Researcher: The target is an Apple domain-containing protein from Gammaproteobacteria, possibly just one domain of it: MFKLNSLIALFAFSIFAVEADTLNFEMKEDISLSGKIATVKTSSKYKSVAGCAALCESKNSCAAFVLNTKAGSCSILKTVTKESTKKGSTSGIKS

The starting design is a 91-residue minibinder: SEDDVEVEFRLLGQKLELDKNKARPFRAIKRRFEAERKGIHTKSALKKIAADLTAKVKKEIAASGASAEVKKLTTAALEILQQLVENYDEQ

The two are predicted to dock like this:
Amino acid sequence: MFKLNSLIALFAFSIFAVEADTLNFEMKEDISLSGKIATVKTSSKYKSVAGCAALCESKNSCAAFVLNTKAGSCSILKTVTKESTKKGSTSGIKS
Amino acid sequence: SEDDVEVEFRLLGQKLELDKNKARPFRAIKRRFEAERKGIHTKSALKKIAADLTAKVKKEIAASGASAEVKKLTTAALEILQQLVENYDEQ
């Protein structure tokens, strides 16, 4: 427990800190999502996975988000109908 | 810019909240897309129009003396258009 648990806790904390804003999402790297878009936001607050996920989490009607780093945009989706490969996009589907 | 500007793309059923630096180039691209659309409502046709416009605008900015920032913002606007058209619901 002592040494191994401390290392596991440290790594878990680091991994968990990166994933803390995405706990309720199935995360998908280099994937974009098709579906009914509720909104697209480009302000700096939403240009990160954490910010985009938090926006989706704040909305009961959000089923998923797409962060497109080429566009600097956070898309909030009401439905998900298709997944597609898109380098530079990170998506999260509410689980 | 911290001030988001609402951009409505009623034809595609979308309401966007864009910062000022992206809103201006996006509106320019939206106007060109709408001029090419001419009453077309099928997803496949709209995707072709958006793809053709994207190729044309990329060629224009590559040949221009525009700054790297203007080219980046124009490319971002084209990405947003393509995403909206890809998610267009004909029904």

How does it sit?

Modeller: The structures are computed, so every effect on binding is a prediction rather than a measurement. The binder's second strand pairs with the target, its E17 making backbone hydrogen bonds to V40 and T42 and a salt bridge to K41. Binder residues Q14, L16 and L18 rest on the target's I37, V40 and T42 respectively, and D19 hydrogen-bonds to T42. Alongside, the binder's third helix brings A76, E79, Q83 and N87 against a target patch that includes A71, S75 and I37.

Researcher: The first trial is K15I, in the binder's second strand. The lysine only grazes the target's A38, T39 and V40. What happens?

Modeller: Computed binding goes down sharply, and the complex has no reliable arrangement. Isoleucine normally suits a strand, and such light contacts don't explain the loss.

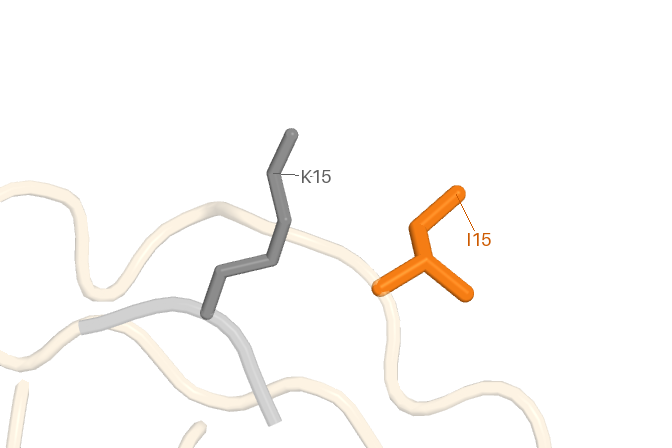
K15I overlaid on the earlier pose, with the old side chain gray and the new one orange; target residues, blue in these close-ups, are too distant to appear. Only one of the repeated predictions is pictured each time, with dashes for its possible hydrogen bonds; the text follows the consensus of the predictions, so the two can differ.

Researcher: What about E17M? That glutamate pairs with the target's V40 and T42, and both leans on K41 and forms a salt bridge with it.

Modeller: It is predicted to bind far worse, with no dependable placement. Methionine can offer the same backbone bonds but has no charge, which suggests that the attraction to K41 helps hold the strands in register.

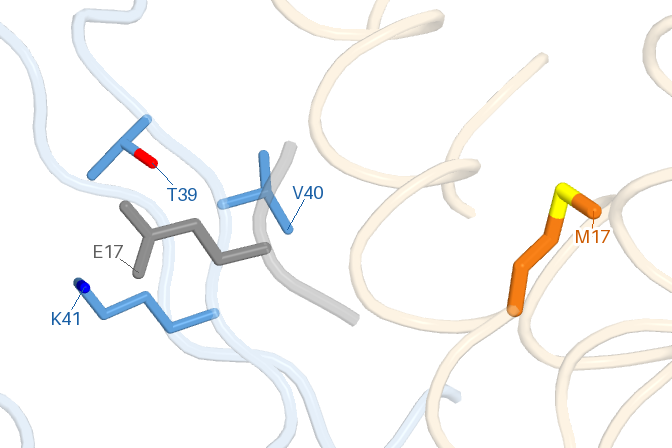
E17M overlaid on the earlier pose, beside target T39, V40 and K41.

Researcher: In the binder's third helix, Q83 hydrogen-bonds to the target's S75. How does Q83E fare?

Modeller: It is predicted to boost binding, and the variant becomes the parent sequence, the one that further swaps build on. E83 keeps the bond to S75. A carboxylate may accept that bond more strongly than an amide does, and negative charge may suit this lysine-rich target.

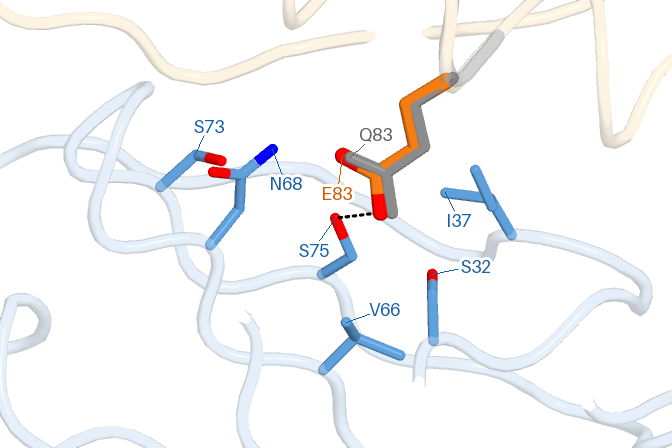
Q83E among target residues including I37, N68, S73 and S75.

Researcher: Next is D4E, in a loop near the binder's start, where the aspartate just brushes the target's S43.

Modeller: That gives a predicted loss, so D4 stays. Yet the longer glutamate forms a salt bridge with the target's K41, lies against S43 and hydrogen-bonds to its side chain and backbone. These contacts don't account for the result, and they show that added bonds need not improve a design.

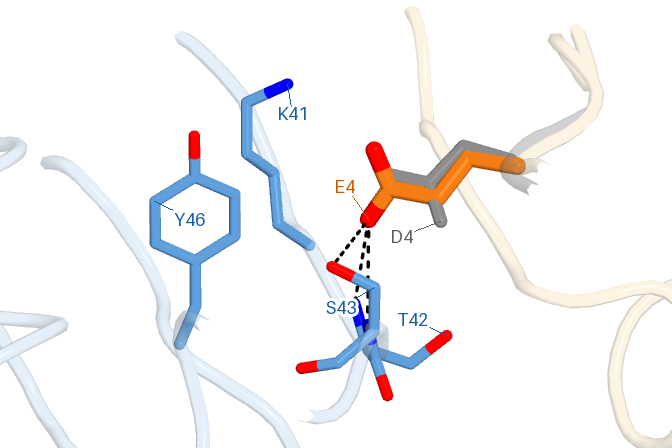
D4E with target K41, T42, S43 and Y46.

Researcher: Take E17K+L18Y+E79R. E17 has its strand pairing and K41 bridge, and L18 rests on the target's T42. E79, in the third helix, hydrogen-bonds to the target's N68, lies against K70 and A71, and forms a salt bridge with K86.

Modeller: Together they are predicted to diminish binding greatly, and the binder's position becomes uncertain. Both charge reversals would put positive side chains near target lysines, so repulsion is plausible, but the swaps can't be judged separately.

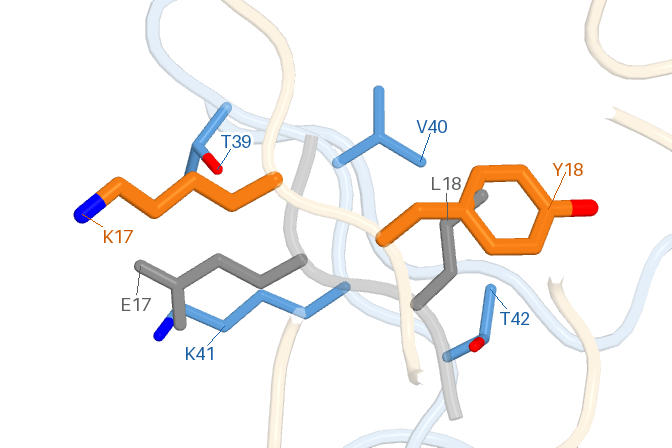
E17K and L18Y overlaid on the earlier pose, near target T39, V40, K41 and T42.

Researcher: And E8D+K15I+D89E? In the parent sequence, first-strand E8 has no lasting target contact, K15 makes a backbone hydrogen bond with T39, and loop residue D89 skims the target's K36.

Modeller: The predicted loss is large, and no trustworthy complex emerges. K15I did as much alone, so it may be sufficient here. That leaves little to learn about the two conservative acid swaps.

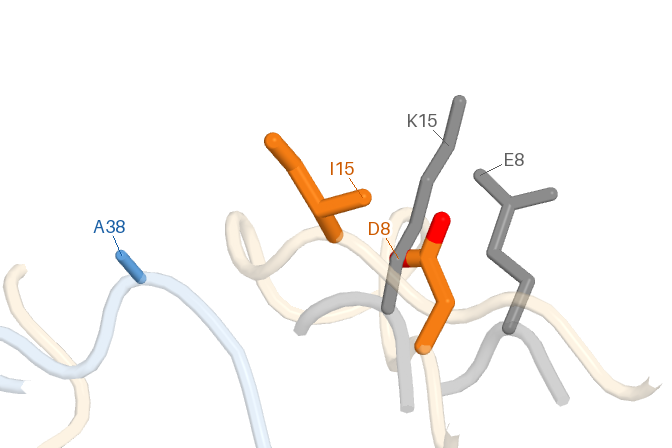
K15I and E8D, with target A38.

Researcher: Back in the second strand, Q14 lies against the target's I37 and hydrogen-bonds to its backbone. What does Q14L do?

Modeller: Computed binding goes up, and L14 joins E83 in the parent sequence. Leucine gives up the hydrogen bond but stays against I37, while the binder's K22 gains a bond to the backbone of the target's A71. A nonpolar side chain is probably a better partner for isoleucine, and it avoids the cost of stripping water from an amide.

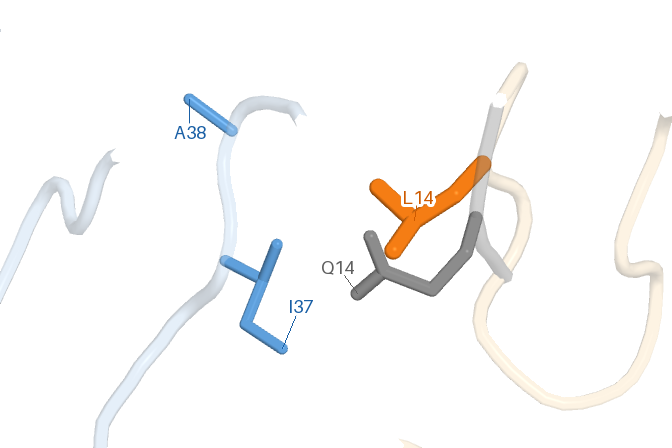
Q14L beside target I37 and A38.

Researcher: How about D4Q? The aspartate now lightly touches the target's T42 and S43.

Modeller: Predicted binding is essentially unchanged, and the parent sequence keeps D4. Glutamine settles against S43 to no clear benefit. Neither longer side chain has helped, so extra contact from this loop seems to be worth little.

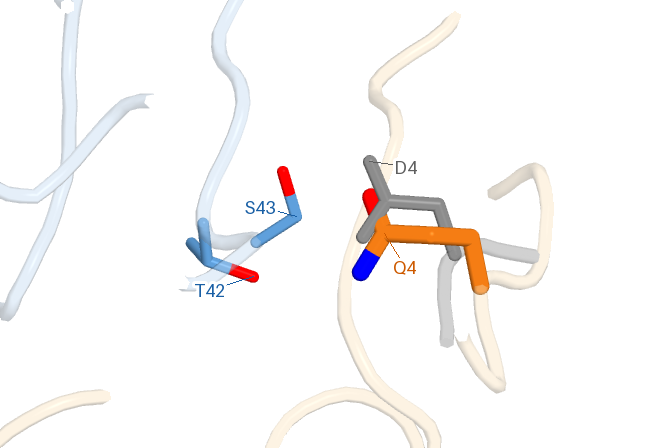
D4Q next to target T42 and S43.

Researcher: Consider D4S+E17Y+D19Y. D4 has those faint contacts and E17 its pairing and K41 bridge. D19, in the loop after the second strand, hydrogen-bonds to the target's T42, with backbone involved too.

Modeller: This variant is predicted to bind much worse and finds no convincing position. Losing the acid at 17 could be enough, as E17M suggests. Two bulky rings might also crowd the strand pairing, though no swap is isolated.

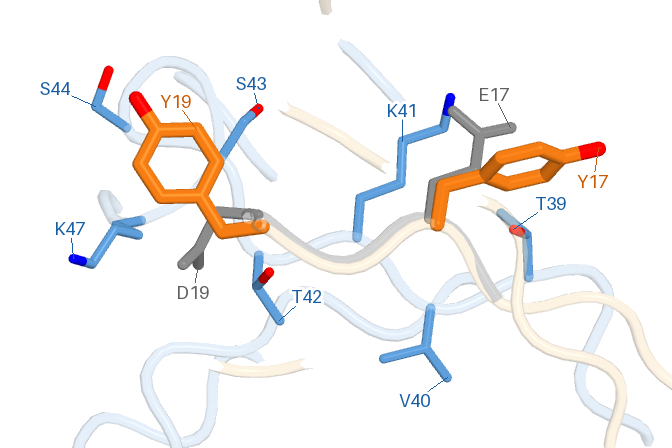
E17Y and D19Y along target T39 to S44, with K47 also drawn.

Researcher: What of E79N? The glutamate touches the target's N68, K70 and A71 and has the salt bridge with K86.

Modeller: Computed binding goes down steeply, and the docking is unreliable. Asparagine is shorter, uncharged and less suited to a helix. It may give up both the attraction to K86 and the packing against K70 and A71.

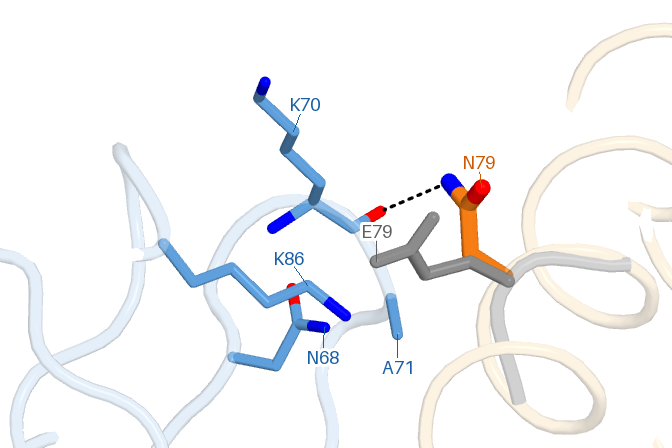
E79N with target N68, K70, A71 and K86.

Researcher: Then E17P, at the residue that pairs with the target's V40 and T42 and bridges to K41?

Modeller: A large predicted loss follows. Proline still touches K41, but the salt bridge and backbone pairing are gone. The binder's D19 gains packing on T42 and its E83 regains a bond to S75, without making up for them. Proline lacks both a charge and a backbone NH, which probably makes it doubly unsuitable here.

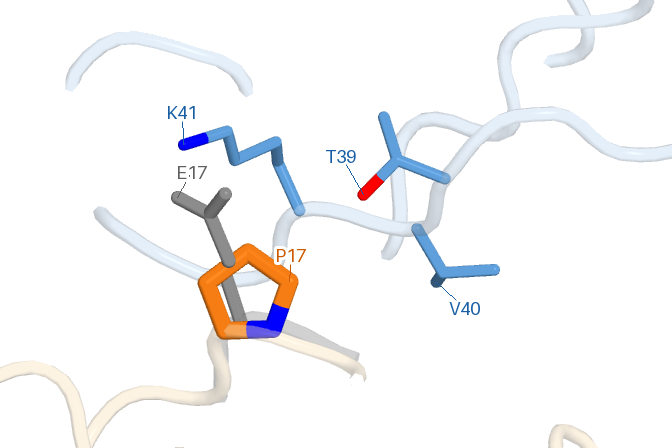
E17P beside target T39, V40 and K41.

Researcher: How does E79Y do, replacing the same bond to the target's N68, bridge to K86 and packing on K70 and A71?

Modeller: It is predicted to diminish binding, though less severely than asparagine, so E79 stays. Tyrosine still lies against K70 and A71 but has neither link to N68 or K86, while the binder's E83 again bonds to S75. The retained packing may soften the loss of those polar partners.

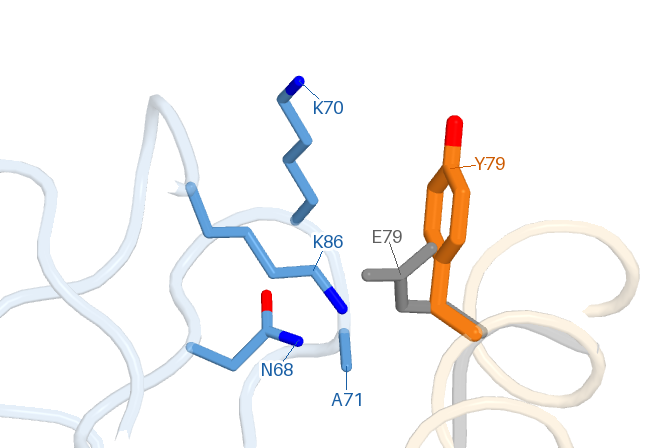
E79Y with target N68, K70, A71 and K86.

Researcher: Now L18Q+L84F. L18 rests on the target's T42, and L84, in the third helix, only just reaches I37 and V40.

Modeller: The pair is predicted to bind far worse, with no credible pose. Glutamine may weaken a nonpolar contact, or phenylalanine may crowd the space between helix and target. This trial can't tell those apart.

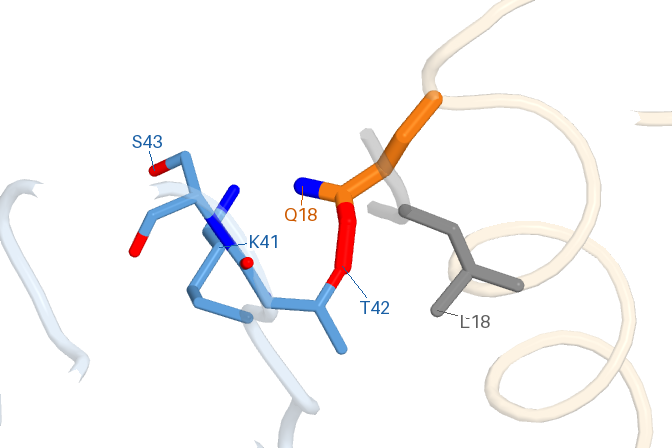
L18Q near target K41, T42 and S43.

Researcher: What about E17D+E79L+Q82E? E17 holds the strand pairing and K41, E79 contacts N68, K70, A71 and K86, and Q82, also in the third helix, has no persistent target contact.

Modeller: The result is a predicted gain, and all three enter the parent sequence. D17 keeps the backbone pairing and K41 bridge. L79 keeps the packing on K70 and A71 without the polar links, and E82 takes over the bridge to K86. Elsewhere, the binder's L14 reaches A38, K15 bonds to T39 through backbone, and E83 trades N68 for S75, while K22 loses its bond to A71.

No swap can take the credit alone. One reading is that packing and charge can be supplied by neighbouring helix turns, whereas E79N and E79Y removed the K86 partner without replacing it.

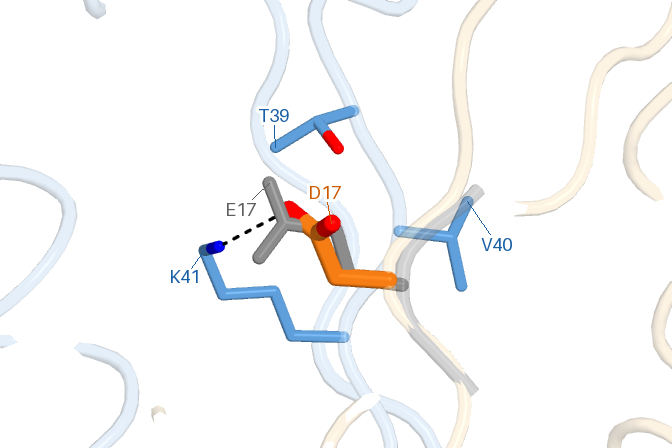
E17D beside target T39, V40 and K41.

Researcher: Next comes E8D+K30M, in the binder's first strand and first helix. Neither residue has a steady hold on the target.

Modeller: Computed binding stays about level, and neither swap is carried forward. The new residues also make no lasting contact, and the binder's L14 slips off A38. These positions seem tolerant, which supports K15I as the likelier cause of the earlier loss involving E8D.

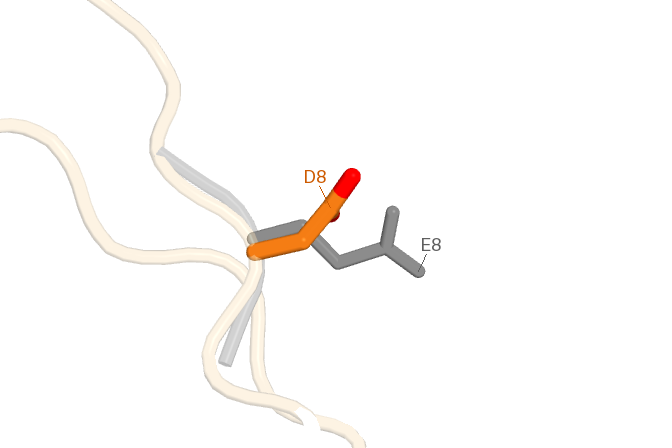
E8D, with no target residue near enough to draw.

Researcher: And L18F+P25A? L18 rests on the target's T42, while P25, in the first helix, has no regular target contact.

Modeller: They are predicted to boost binding, and both join the parent sequence. F18 covers the target's V40 as well as T42, and A25 stays clear of the interface. The binder's L16 gains contact with T39 and K22 recovers its bond to the A71 backbone, though L14 leaves A38. The ring may fill the space better, or removing proline may steady the helix that carries K22. Tyrosine at 18 came with two charge reversals, so that loss needn't count against aromatic rings.

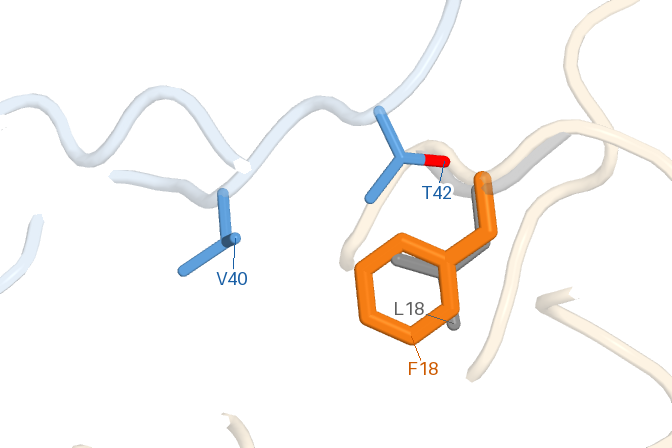
L18F against target V40 and T42.

Researcher: Which design comes out best overall?

Modeller: The one carrying Q14L+E17D+L18F+P25A+E79L+Q82E+Q83E. It is predicted to bind far better than the start, with a confidently modelled interface: SEDDVEVEFRLLGLKLDFDKNKARAFRAIKRRFEAERKGIHTKSALKKIAADLTAKVKKEIAASGASAEVKKLTTAALLILEELVENYDEQ

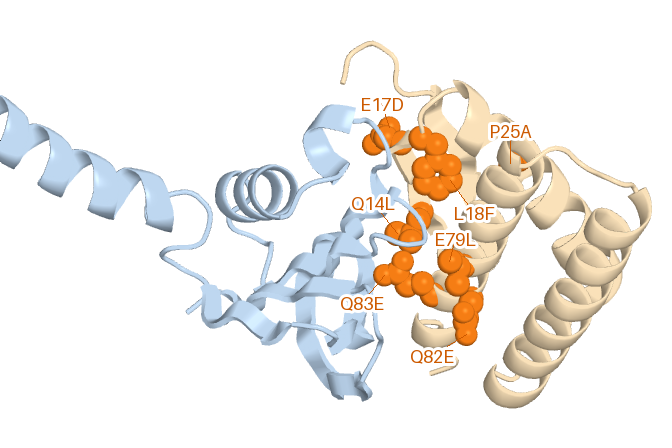
The whole final complex, with the target pale blue, the binder pale orange and the side chains that differ from the start as orange spheres.

Researcher: So what does this target want from a binder?

Modeller: The predictions favor a strand paired with the target's V40 and T42, with an acid at binder position 17 facing K41. Around it they favor nonpolar side chains: L14 on I37, L16 on T39 and V40, and F18 on V40 and T42, though F18 was never tested alone. K15 and D19 retain hydrogen bonds to T39 and T42. On the third helix, they favor packing from 79 against K70 and A71, an acid at 79 or 82 for K86, and glutamate at 83 for S75.

They weigh against proline or loss of the acid at 17, isoleucine at 15, glutamate at 4, and removing the partner of K86 without supplying another.